Designing a minibinder against bacterial spermidine N(1)-acetyltransferase

Target sequence: MYTIKFIEGEKIYLRPYAESDLDLVQCGKNDPLVRETLFLAFPQTLEQVRAEMNSWSTTRETVLFTICSREKDKPVGQTAFVRIDLVSRAAVFYLALYDSGEWSRGYGGEATRMMIDYGFNILNLNRIQLHVSCENEHAVSAYKKAGYSIEGTLRQAMYHHDRYVDFYVMGILREEYYRRG

Starting binder: RDRRLDDDERRILNFAAFFLIFFDPKGENAREDFRRAYAIFQRFFDSDDGSRNNPFFRRVRDLFERLYDEIFR

Modelled complex:
């Protein structure tokens, strides 16, 4: 069987979303532990997830990848650019590791770096941004290590566990990326 | 005996989950980074407040214990 590896990294590879990934995505979006990282409040039916994946896979404003472990050759999560603006050459970065059994293998950091490389070198973006809870100090640190800078605070951006939390807007510019080498 | 997570418990769970998503046991400062994160999480479990029986905390604890064995064996 032919395995698609659109972008290969050290520990993971990225490929287009496939229907066979649907169960992983649905299970992850309903998993209480994974939902803590995605701020998901509502149960997700298989049909709701299929519709969302179809929408993301068919719009020109999104590039969606399934993250696969090279060691186990299996899907573990998703990463994407959403709200791609080709006039401004900008996009929003998305990352989710749906299989919590595969956490702590460096996949989150590697996917982040691979998407930065892809965005600037292949898509010719000028700017990549993300949104992260101010309370997630380790995620913020990991994004800073990848080259992102904090640009602002979205006050009370998300309701979670009976209170509102602030989110950072973080961004990285093409000039900053190439200066780092 | 089992009780609902309070806001502080949910925040520490979220902290631990995001640490685990980005953590690389073969990374440059893996042992020190892990030791700091595990100490924070383990202190919470040692508080003797019933969180040890919460299934979400058990899943996170199991992940940390496997990593401990991988890093320090």

All structures and binding outcomes here are computational predictions, and none has been measured.

Q: The binder's Ile21 rests against target Thr37, Leu97 and Trp103, its Asp24 pairs with target Lys11, and its Leu63 grazes target Ser100 and Trp103. What do I21G, D24L and L63R do together?

A: Computed binding drops sharply, and no reliable pose emerges. Losing a hydrophobic side chain and a salt bridge could both matter, but their effects cannot be separated. The starting binder remains the parent sequence, the best so far, against which each trial is compared.

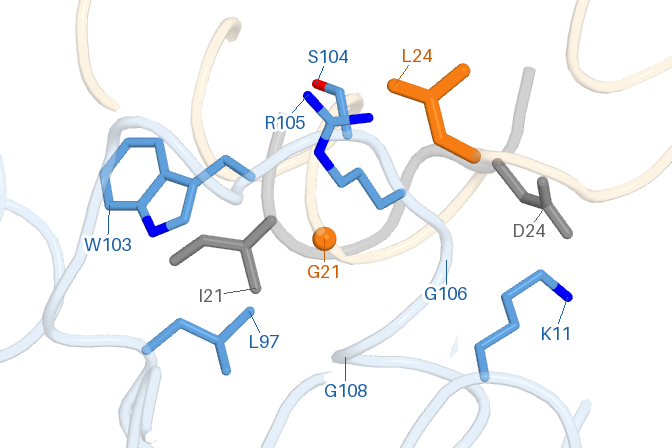
I21G and D24L are overlaid on the earlier pose near target Lys11, Leu97 and Trp103, with old side chains gray, new ones orange and target residues blue. The close-ups each come from a single predicted structure, whose polar contacts are dashed; the discussion ignores those that don't recur across predictions.

Q: How does the binder fare with L13Q, P25L and F56W? Its Leu13 meets target Glu36, Pro25 brushes target Ser104 and Arg105, and Phe56 lies against target Pro32.

A: The predicted loss is large, and the mutations are dropped. Without a dependable pose, no contact explains the result.

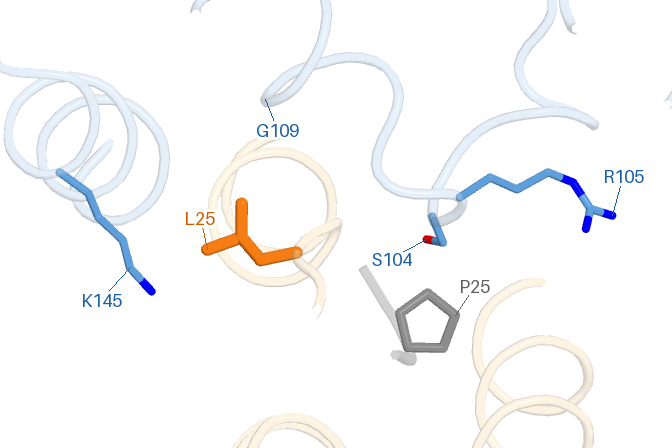
P25L is overlaid on the earlier pose near target Ser104 and Arg105.

Q: Binder Arg10 touches target His161, while Leu13 and Asp24 meet target Glu36 and Lys11. What follows from R10L, L13V and D24E?

A: The modelled interaction gets weaker, so the parent sequence stays. Leu10 still reaches His161, but the shorter Val13 only skims Glu36, and Glu24 trades Lys11 for target Arg113. Either shift might contribute.

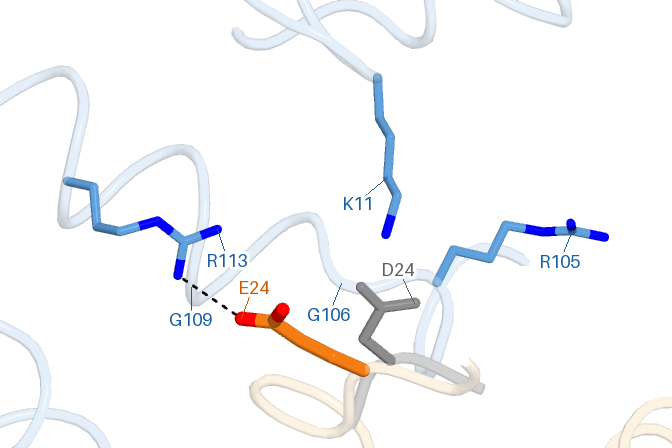
D24E is shown with target Lys11, Gly106 and Arg113.

Q: Phe15, in the binder's first helix, has no steady target contact. Does F15D matter?

A: It brings a large predicted gain and enters the parent sequence. Asp15 hydrogen-bonds to target His138 and to the backbone of Glu137 and His138. A small carboxylate suits exposed backbone amides, which probably outweighs the nearby negative charge of Glu137.

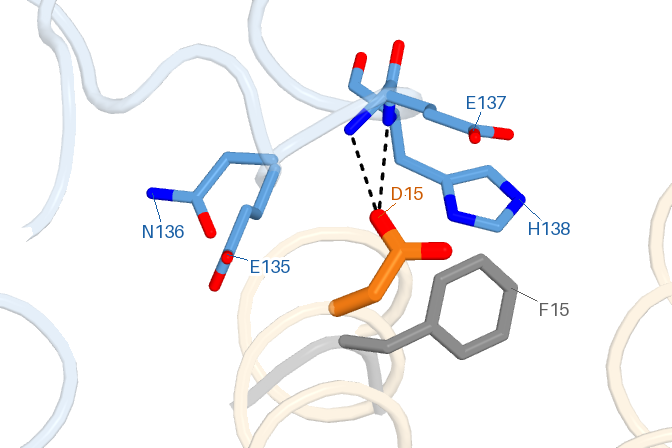
F15D is shown with target Glu137 and His138.

Q: Binder Asp24 sits in a loop, against target Gly106 and paired with Lys11. What does D24E do alone?

A: Computed binding goes down, and Asp24 stays. Glu24 keeps both contacts, so they do not explain the loss; perhaps its extra length fits the loop less comfortably.

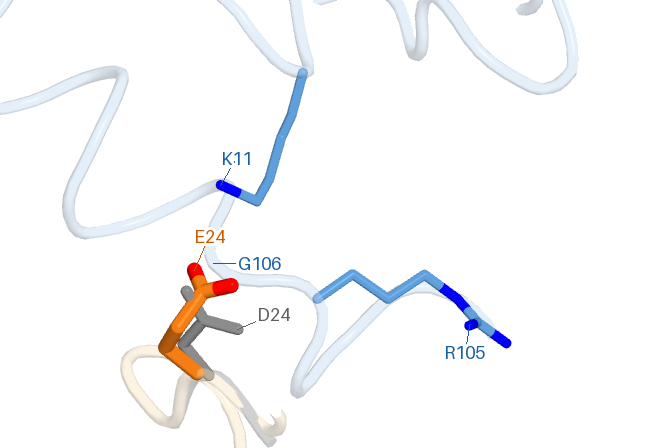
D24E is shown with target Lys11 and Gly106.

Q: Phe56, in the binder's fourth helix, leans on target Pro32. What about F56V?

A: This variant is predicted to bind better and becomes the parent sequence. Val56 touches target Leu33 as well as Pro32, suggesting that a compact hydrophobic group settles more easily here.

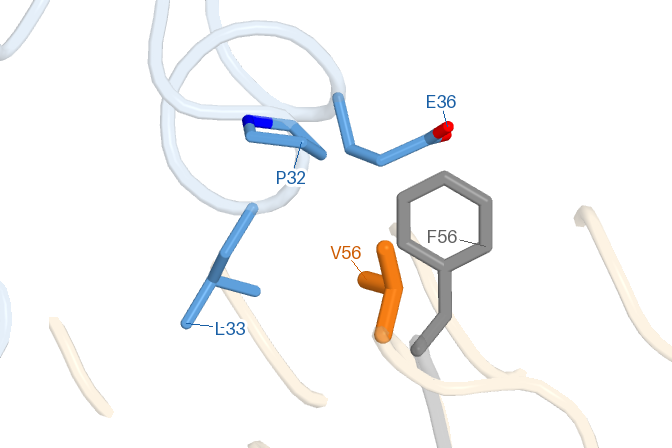
F56V is shown with target Pro32 and Leu33.

Q: Binder Phe18 lies against target Thr37, Asn136 and Ala139. What happens with F18N?

A: Computed binding hardly moves, and Phe18 is kept. Asn18 loses Thr37 but hydrogen-bonds to Asn136, which may offset the missing ring.

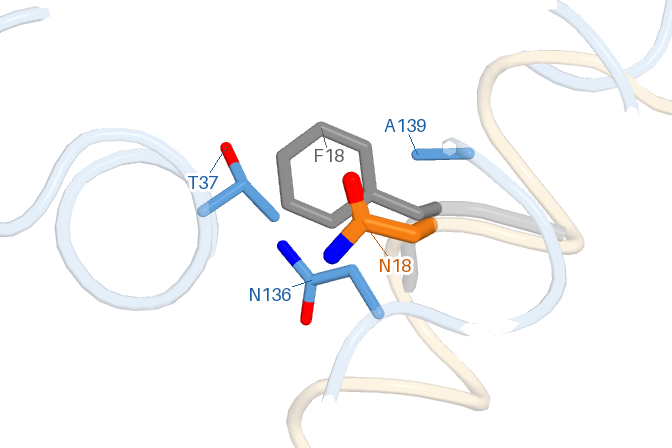
F18N is shown with target Thr37, Asn136 and Ala139.

Q: Binder Asp7 pairs with target Arg163 near Asp162, Ile21 touches target Thr37, Leu97 and Trp103, and Lys26 has no steady partner. How do D7R, I21V and K26D fare?

A: The modelled interaction gets stronger, and all three join the parent sequence. Arg7 gives up the salt bridge, Val21 keeps Thr37 and Trp103, and Asp26 pairs with target Lys11. Replacing a positive charge with a negative one near that lysine plausibly helps, though no mutation is isolated.

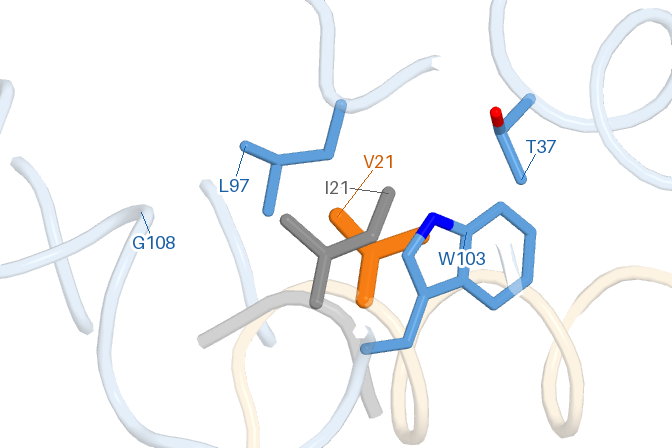
I21V is shown with target Thr37, Leu97 and Trp103.

Q: Binder Asp24 pairs with target Lys11, Arg66 hydrogen-bonds to the backbone of target Gly101, and Glu70 pairs with target Arg105. What comes of D24P, R66K and E70L?

A: There is a predicted loss, and none is retained. Pro24 makes only glancing contact, while Lys66 and Leu70 find no steady partners. The vanished salt bridges are a likely cause.

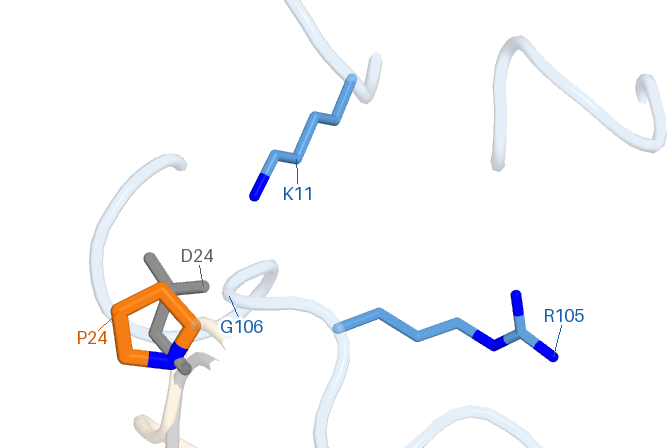
D24P is shown with target Lys11, Arg105 and Gly106.

Q: Binder Phe18 now spans target Thr37, Phe39, Glu135 and Asn136, Phe19 meets target His138, and Val60 grazes target Leu33. What do F18Q, F19Y and V60M change?

A: The variant is predicted to bind worse and is set aside. Tyr19 keeps His138, and Met60 reaches Leu33 more fully. Gln18 hydrogen-bonds to the Thr37 backbone but loses Phe39 and Glu135. Since asparagine was tolerated there, losing the ring is an incomplete explanation.

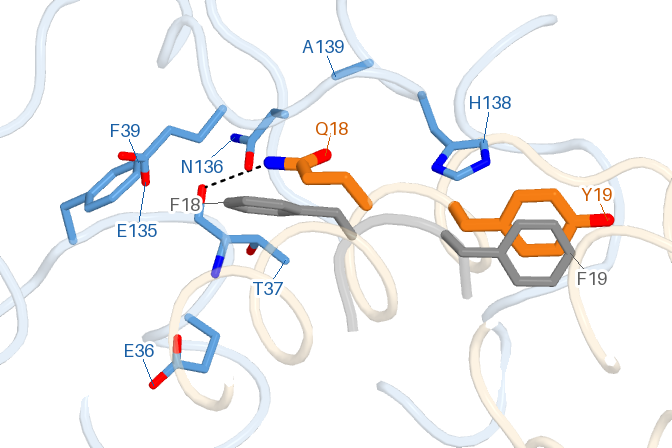
F18Q and F19Y are shown with target Thr37, Phe39, Asn136 and His138.

Q: Consider R10Q, N14Y and F18N. Binder Arg10 touches target His161, Asn14 skims target Glu36 and His160, and Phe18 covers the patch around target Phe39. What is the result?

A: The modelled interaction is about as strong as before, and the parent sequence stands. Gln10 keeps His161, and Asn18 again hydrogen-bonds to target Asn136. Tyr14 reaches target Phe39 and Glu135, perhaps replacing what Phe18 supplied.

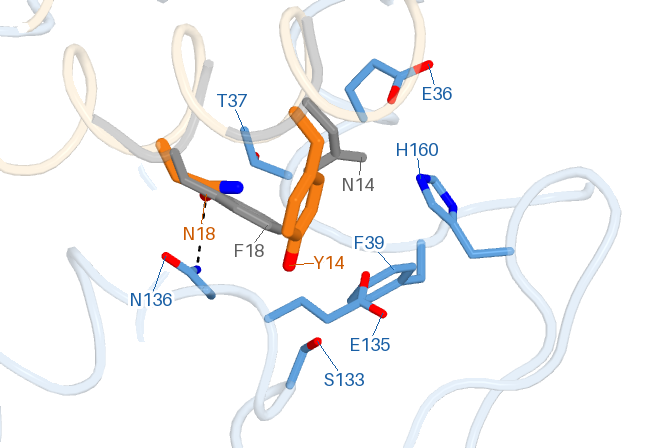
F18N and N14Y are shown with target Phe39, Glu135 and Asn136.

Q: Binder Phe22 occupies a pocket lined by target Leu95, Gly108, Gly109, Ala139, Ala142 and Tyr143. What does F22L do?

A: Computed binding falls, so Phe22 stays. Leu22 no longer reaches Leu95 or Gly109. Glycines and alanines leave room for a broad ring, and leucine probably underfills that space.

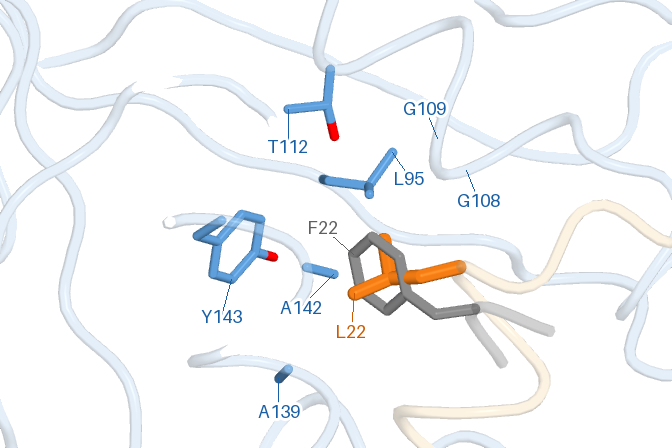
F22L is shown with target Leu95, Gly108, Gly109 and Tyr143.

Q: What about F18W, F22I and F23H? Binder Phe18 and Phe22 occupy the sites just described, while Phe23 touches target Ser104 and bonds backbone to backbone with Arg105 and Gly106.

A: The modelled interaction weakens, leaving the parent sequence unchanged. Trp18 loses target Phe39, His23 loses the Arg105 bond, and Ile22 retains only target Gly108 and Ala142. An underfilled pocket would agree with the leucine result, though all three mutations may contribute.

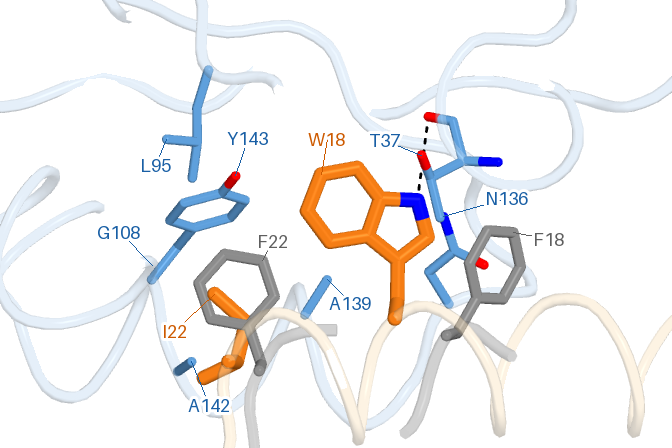
F22I and F18W are shown with target Thr37, Leu95, Ala142 and Tyr143.

Q: Binder Phe22 reaches target Leu95 and Tyr143 in that pocket. How does F22W compare?

A: Predicted binding is essentially unchanged, and the mutation is not adopted. Trp22 preserves the pocket contacts and adds target His138, so the larger ring appears to fit without a clear benefit.

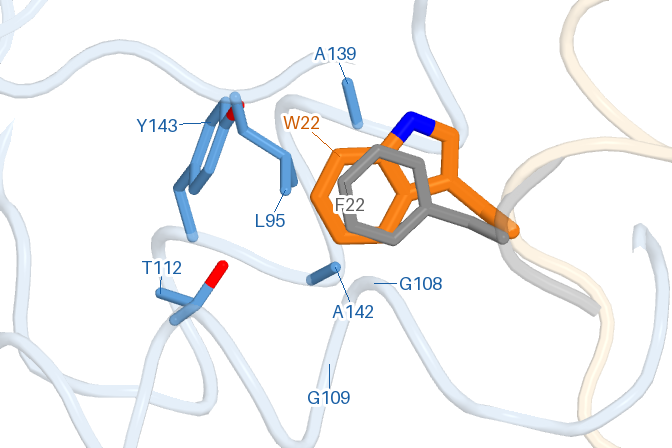
F22W is shown with target Leu95, Ala142 and Tyr143.

Q: Binder Arg10 touches target His161, Phe22 fills the pocket, and Gly27 has no steady contact. What happens with R10Q, F22W and G27E?

A: Computed binding goes up, and all three are kept. Gln10 hydrogen-bonds to the His161 backbone, Trp22 occupies the pocket, and Glu27 forms a salt bridge with target Lys145. As F22W alone made little difference, the new polar contacts are the likelier source, though neither is isolated.

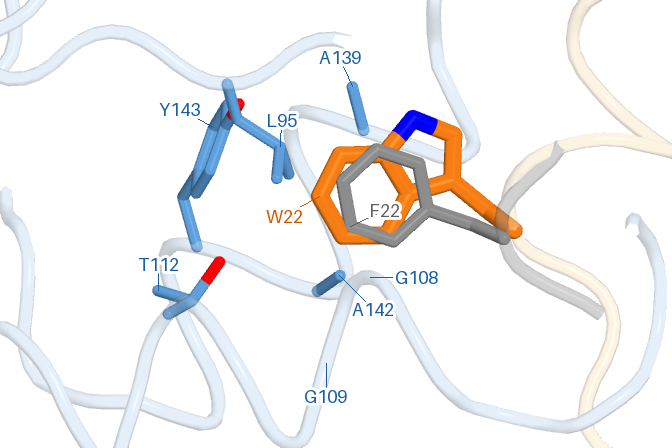
F22W is shown with target Leu95, Gly108, Ala142 and Tyr143.

That variant is the best overall, with a confidently modelled interface and a large predicted gain over the start. It carries D7R, R10Q, F15D, I21V, F22W, K26D, G27E and F56V.

Final binder: RDRRLDRDEQRILNDAAFFLVWFDPDEENAREDFRRAYAIFQRFFDSDDGSRNNPVFRRVRDLFERLYDEIFR

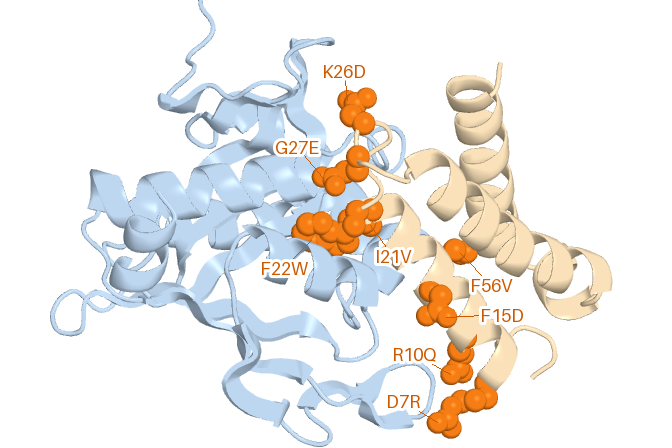
The final complex shows the target in pale blue, the binder in pale orange and side chains that differ from the start as orange spheres.

The predictions favor an aromatic ring at binder position 22, in the pocket by target Leu95 and Tyr143, and compact hydrophobic groups at 21, against target Thr37 and Trp103, and at 56, against target Pro32 and Leu33. Position 18 accepts phenylalanine or asparagine. Aspartate is favored over phenylalanine at 15, although its bonds near target His138 are not steady in the final model.

Binder Leu20 and Phe23 hold the target's Ser104 to Gly106 loop through backbone hydrogen bonds. Around them, the favored design sets acidic residues against the target's basic ones: Asp24 and Asp26 with Lys11, Glu27 with Lys145, and Glu70 with Arg105. The predictions argue against smaller aliphatic residues at 22 and glutamate at 24 and, less certainly because other mutations came along, against glycine at 21 or removing those salt bridges.